A glutamate stood on a surface strand of the target, its negative charge flanked by a valine and an isoleucine, and much of the binder's contact gathered around it. The target was a DUF2187 domain-containing protein from Lactobacillaceae; the binder was a nanobody. Every structure and every verdict on binding below was computed, and none was measured at the bench. Residue numbers simply count along each chain, without an antibody numbering scheme.

Target sequence: MAKTDEEQAAKYHVGDVLLAPAYGNLEKPFTGKVEKVYDNALLVEIIENDPADQPAVNEMNHRGVVRMADVEVIQEAPAEKE

Starting nanobody: QVQLVESGGGLVQAGGSLRLSCTASGRTDGIALIAWFRQAPGKERDRVSAITISGGITWYHDSVKGRFTISRDNAKNTVYLQMNSLKPEDTAVYYCAAKEWNPSTKTLSYRYWGQGTQVTVSS

Computed backbone of the complex, before any changes:
């Protein structure tokens, strides 16, 4: 049974840094920083990419939309205290 | 194919230190990230720490922050986990795993796993 969209969205926060697979004109995975959390997807700023992908990243204005199922958090945003 | 070999586990007293190594061999150019997982008896396997191959971005589970340090030596295709201030609750089998980029399917997955190395912390 797949997890609910609410449970998936609760795992991710704005500011999280994640490893994401290539898509579109990208050839290699990239590192993204979460700007928005949707039901099953994340809008990310591309903050590290393979040099071969730089022209494609520039065309994308350093922004991508990635599926939650495909990414891994590699640095969590600082937790907000009470 | 990629082979991962862990070493450095053992028995240590609480407060002690161990350094785990995970050496990758074979066709490693598709590896995007190396992570350490651990599994204690009766528990699920949990991600402990990870490091990206590009950029060297590190992640730590809250239970190990400030005590464990992950690092890499790209020339040796080796990732280290320095474990300090060990506690009995750190006792587990530790596994390294490699997240591979598959350009044909355009997916990332933990395809390769080491055999595991036992870490036992006595009180």

That glutamate was the target's E72. In the starting model, three binder residues met it: R47 (framework) and K99 (CDR3) through salt bridges, and Y110 (CDR3) through a hydrogen bond and packing. Beside it lay a greasy patch of the target, L19, A20, P21 and P29, covered mainly by the binder's L108 and W101 from CDR3, with A32 and L33 from CDR1 touching L19. On the other side, CDR2 residues T52, I57 and W59 rested on the target's I74. Each variant below was compared with the reference, meaning the best design so far, which at first was the starting nanobody.

The first variant carried W101Y, a CDR3 replacement. Its engagement with the target likely remained steady, so the reference stayed as it was. W101 had packed on the target's P21, A22 and P29 and hydrogen-bonded to the backbone of E27. Y101 kept only the two prolines. Perhaps its remaining aromatic surface was enough to make up for the lost contacts.

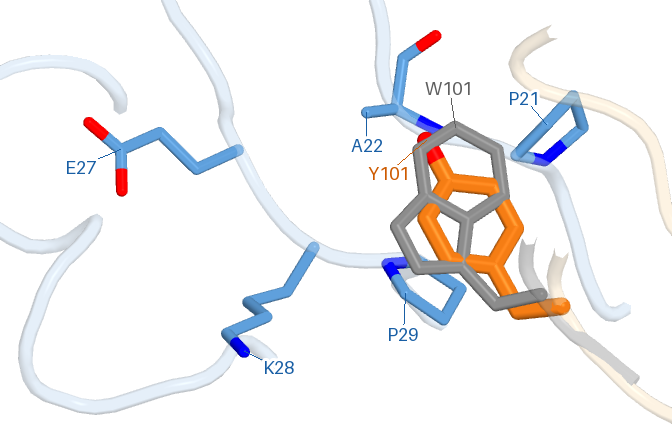
W101Y, with the old side chain in gray, the new one in orange and the target's P21, A22, E27, K28 and P29 in blue. The close-ups each come from a single predicted structure, whose polar contacts are dashed; a bond that most other predictions lack is treated as absent in the text.

Next came L108S, also in CDR3. Annotation: probably a worse binder than the reference, which was kept. L108 had packed on the target's L19, A20, P21 and P29, while S108 could not be placed with confidence. Serine is small and polar, so it probably offered this greasy patch too little surface.

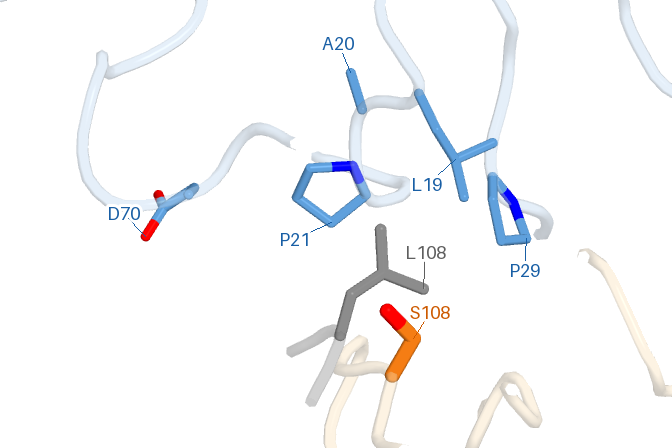
L108S, drawn with the target's L19, A20, P21, P29 and D70.

The same position then received L108D. Swapping in aspartate was predicted to leave the nanobody a weaker binder of the target, and the reference was unchanged. Again the leucine's four contacts had no reliably modelled successor. A negatively charged side chain is a poor match for a nonpolar patch, which likely counted against it.

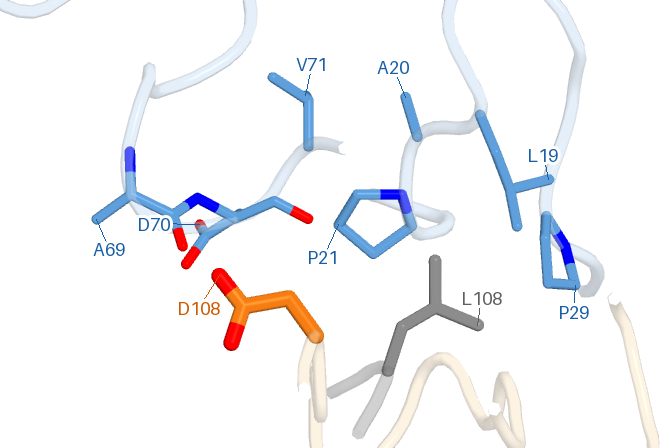
L108D laid onto the earlier design's pose, with the target's L19, A20, P21, P29, A69, D70 and V71.

In CDR2, the replacement was T52N. This variant's engagement with the target likely intensified, and it became the new reference. T52 had packed on the target's I74; N52 instead formed a hydrogen bond to E48. Nearby, the binder's L33 moved its packing from L19 to I74, and W59 gained contact with E76. The new polar contact with E48 may have helped, though the neighbors shifted too.

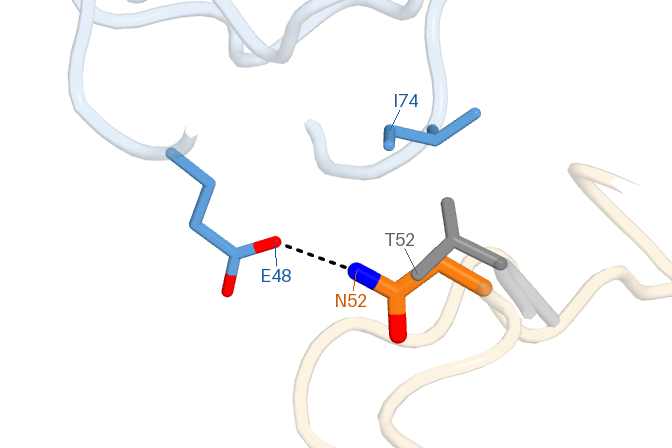
T52N, drawn with the target's E48 and I74.

T58L followed, also in CDR2 and now on the background containing N52. Annotation: probably a worse binder, so the reference held. T58 had made only marginal contact with the target's I74 and Q75, and L58 had no dependable placement. The contacts did not explain the decline; extra greasy surface simply brought no visible gain here.

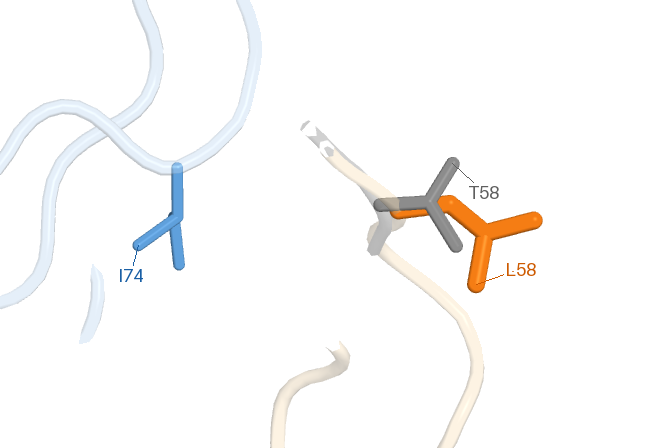
T58L, drawn with the target's I74.

One position earlier in CDR2, the replacement was I57T. It was expected to leave the nanobody a weaker binder than the reference, which stayed in place. I57 had packed on the target's V17, I74 and Q75; T57 kept I74 and Q75 but lost V17. Threonine's smaller, more polar side chain probably covered less of this mostly nonpolar surface. Small rearrangements at L33, N52 and W101 did not make up for it in the prediction.

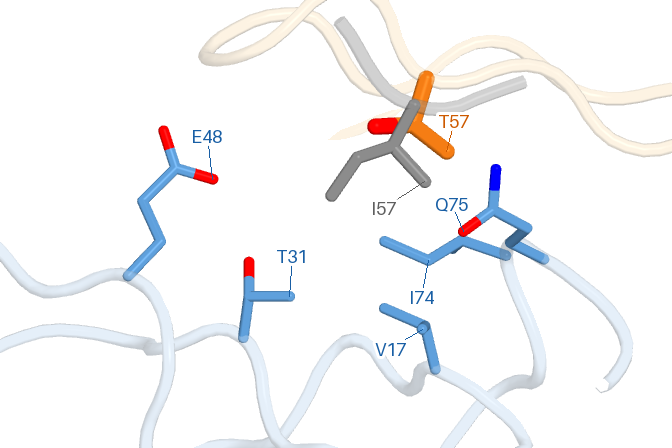
I57T, drawn with the target's V17, T31, E48, I74 and Q75.

W59Q changed another CDR2 residue. The variant's engagement with the target likely faded, and the reference was retained. W59 had packed on the target's V73, I74 and E76, whereas Q59 held on to I74 alone. The binder's K65 also lost a salt bridge with E76, while T58 gained a backbone hydrogen bond to Q75. Losing the broad aromatic surface was a likely part of the cost.

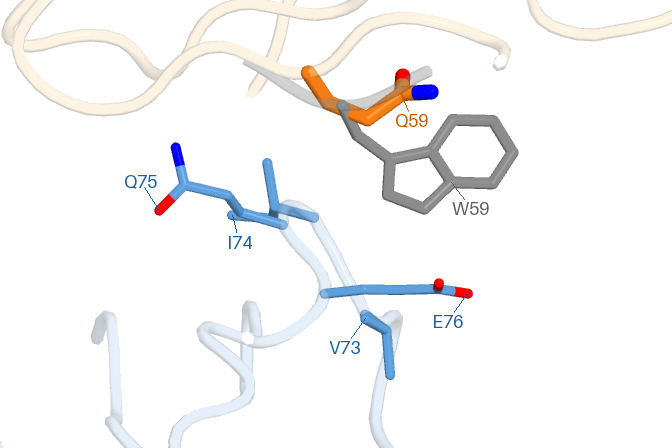
W59Q, drawn with the target's V73, I74, Q75 and E76.

Back in CDR3, the replacement was Y110K. Annotation: probably a worse binder, with the reference carried on. Y110 had packed on the target's E72 and hydrogen-bonded to it. Lysine's positive charge might seem ideal beside a glutamate, yet K110 settled into no steady contact. R111 picked up a salt bridge with E72, but R47 lost its packing there. One inference is that charge alone did not replace the tyrosine's aromatic surface.

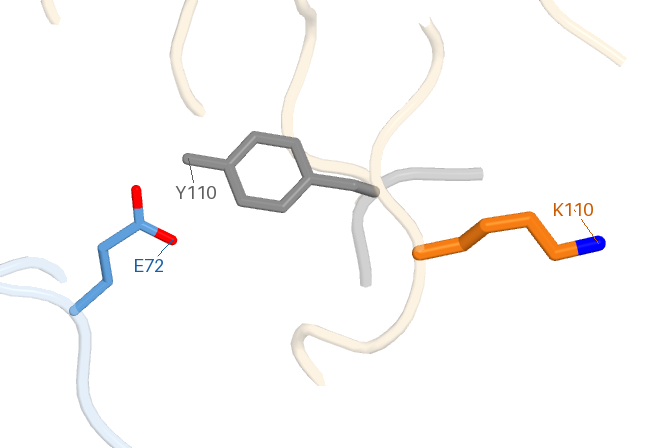
Y110K, drawn with the target's E72.

Y110W put a different ring at that position. It was predicted to leave the nanobody an equally good binder of the target, so the reference did not change. W110 still packed on E72 but lost the hydrogen bond. Elsewhere, L33 gained contact with L19 while L108 lost A20. Keeping a large aromatic side chain against E72 may have offset the missing hydrogen bond.

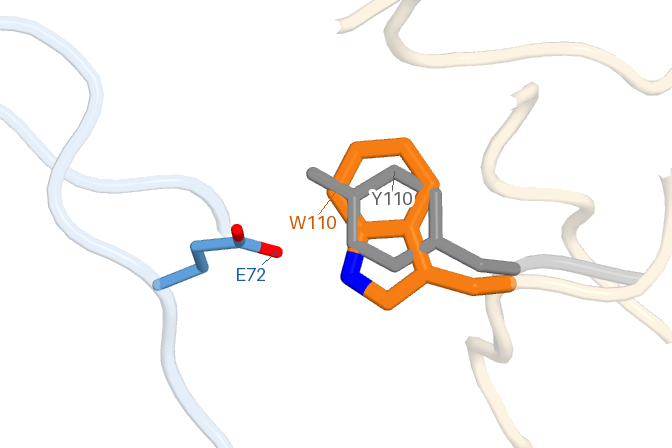
Y110W, drawn with the target's E72.

L108D then came up again, this time on the reference carrying N52. The variant's engagement with the target likely faded, and by a large margin; the reference remained. L108 still covered L19, A20, P21 and P29 here, and D108 again lacked a trustworthy pose. The clash between a charged side chain and a greasy patch remained the plausible reason, though the contacts did not show why the predicted loss was larger on this background.

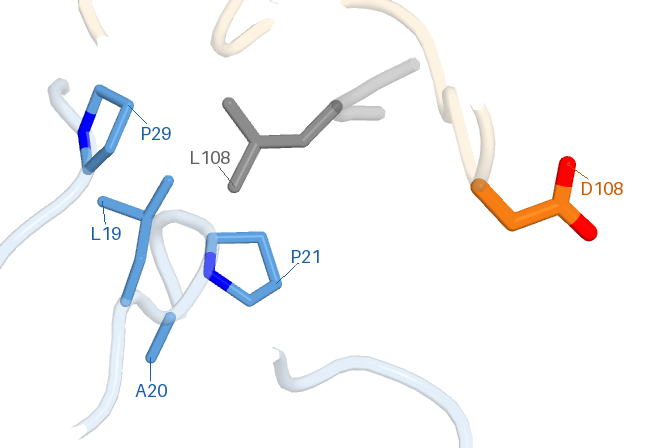
L108D on the later background, laid onto the earlier design's pose, with the target's L19, A20, P21 and P29.

Y110T returned to the tyrosine facing E72. Annotation: probably a much worse binder, and the reference was kept. T110 could not be positioned reliably, so neither the packing on E72 nor the hydrogen bond could be counted on. Threonine keeps a hydroxyl group but has no ring, which fits the idea that aromatic bulk mattered here.

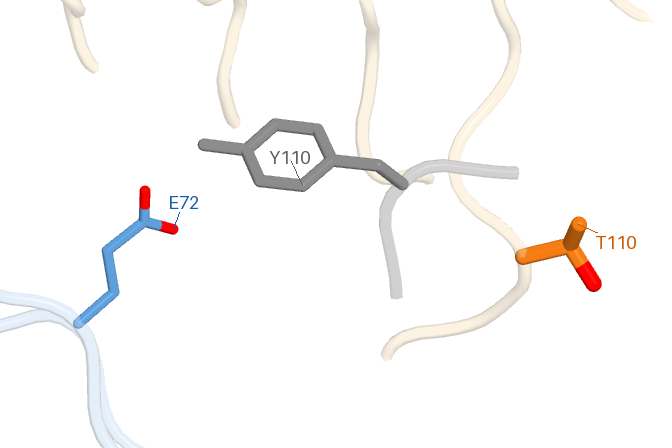
Y110T laid onto the earlier design's pose, with the target's E72.

I57F revisited CDR2. Swapping in phenylalanine was expected to leave the nanobody a stronger binder of the target, and this variant became the new reference. F57 kept the isoleucine's contacts with V17, I74 and Q75 and added T31, I47 and E48. N52 now packed on I74, and the backbones of T58 and W59 hydrogen-bonded with that of I74. The larger aromatic side chain probably helped by covering more of the target.

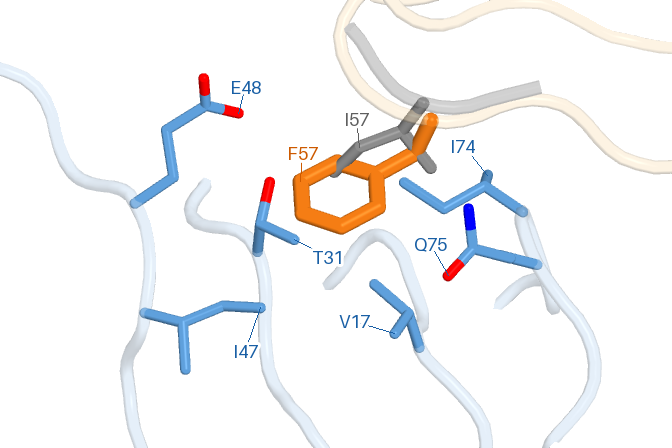
I57F, drawn with the target's V17, T31, I47, E48, I74 and Q75.

On this F57 background, the replacement was K99V in CDR3. The variant's engagement with the target likely faded sharply, so the reference stood. K99 had formed a salt bridge with the target's E72; V99 only grazed L19. Valine has no charge to offer the glutamate, and that loss was the likeliest reason.

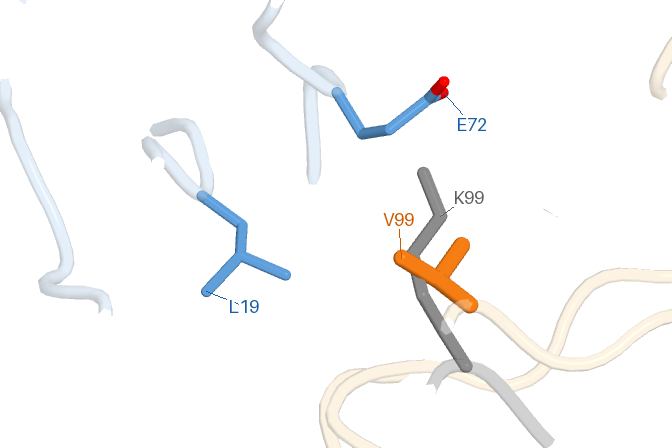
K99V, drawn with the target's L19 and E72.

L33Q altered CDR1. Annotation: probably a far worse binder, leaving the reference in force. L33 had packed on the target's L19, E72 and I74, while Q33 touched only L19. The whole pose shifted, and R47 lost its packing and salt bridge with E72 as well as its hydrogen bond to the backbone of V73. New contacts from A32, N52 and S54 did not compensate in the prediction. A polar side chain was probably a poor fit between L19 and I74.

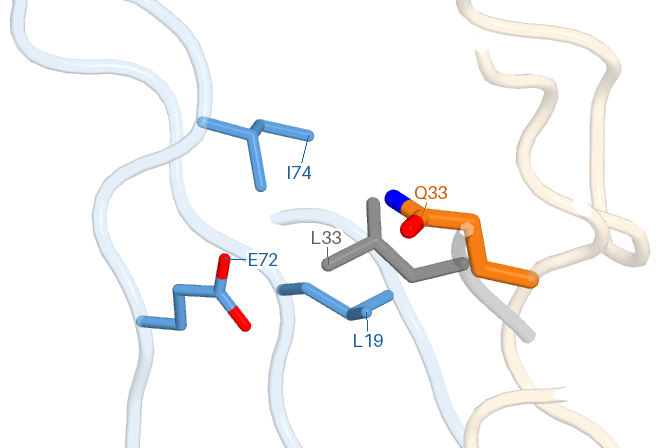
L33Q, drawn with the target's L19, E72 and I74.

L33I made a subtler change at the same position. It was predicted to leave the nanobody a stronger binder of the target, and it became the new reference. I33 packed on the same three residues as leucine had: L19, E72 and I74. The contacts therefore did not explain the gain; they showed only that a branched, nonpolar side chain still fitted.

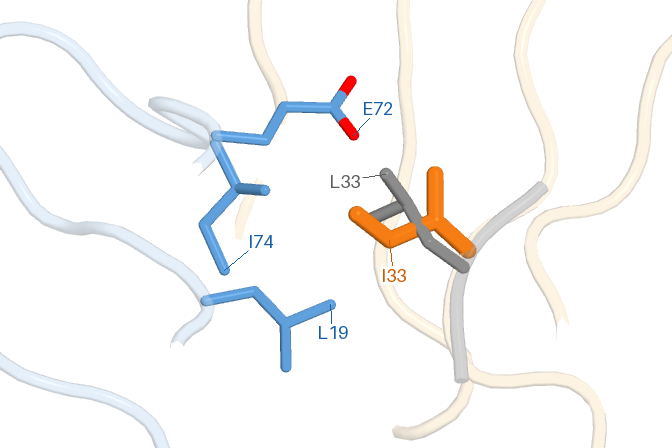
L33I, drawn with the target's L19, E72 and I74.

Next door in CDR1, the replacement was A32Y. This variant's engagement with the target likely intensified, and it replaced the reference. A32 had packed only on the target's L19, while Y32 reached both L19 and P29. The larger aromatic side chain plausibly gained by covering more of the greasy patch.

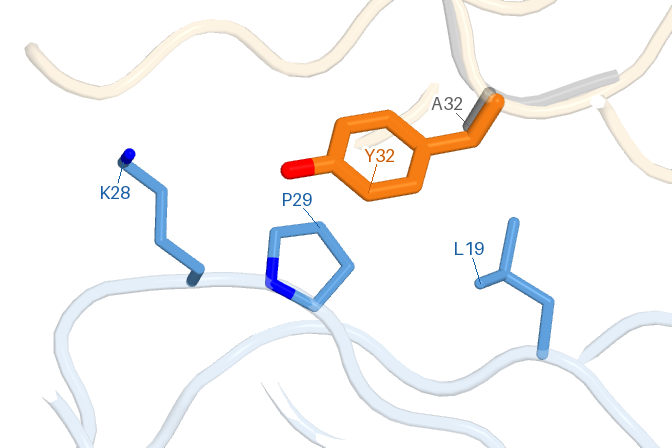
A32Y, drawn with the target's L19, K28 and P29.

That variant was the best design overall, carrying T52N, I57F, L33I and A32Y together. It was predicted to bind far better than the starting nanobody, through a confidently modelled interface.

Final nanobody: QVQLVESGGGLVQAGGSLRLSCTASGRTDGIYIIAWFRQAPGKERDRVSAINISGGFTWYHDSVKGRFTISRDNAKNTVYLQMNSLKPEDTAVYYCAAKEWNPSTKTLSYRYWGQGTQVTVSS

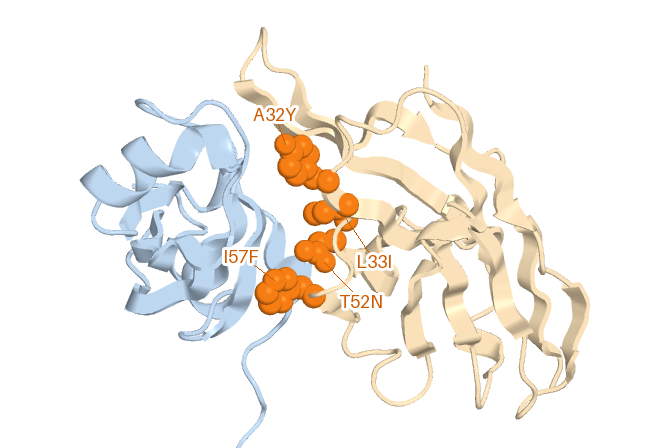
The whole final complex, with the target in pale blue, the binder in pale orange and the side chains that differ from the start as orange spheres.

Taken together, the predictions favored a binder that answered E72 with both charge and an aromatic ring. Position 99 called for a positive charge, and position 110 for a large aromatic side chain: tryptophan held level there, but lysine and threonine did not. R47 also engaged E72, although it was never replaced.

Around L19, P21 and P29, the predictions favored nonpolar surface: leucine at 108, an aromatic at 101 and tyrosine at 32. Serine or aspartate at 108 was best avoided. Position 33, between L19 and I74, suited isoleucine or leucine but not glutamine.

Along the I74 strand, phenylalanine was favored at 57 over isoleucine, and threonine was disfavored. Tryptophan was preferred to glutamine at 59, and threonine to leucine at 58. Asparagine was favored at 52, but its reason is less certain, because its modelled hydrogen bond to E48 gave way to packing on I74 in the final design.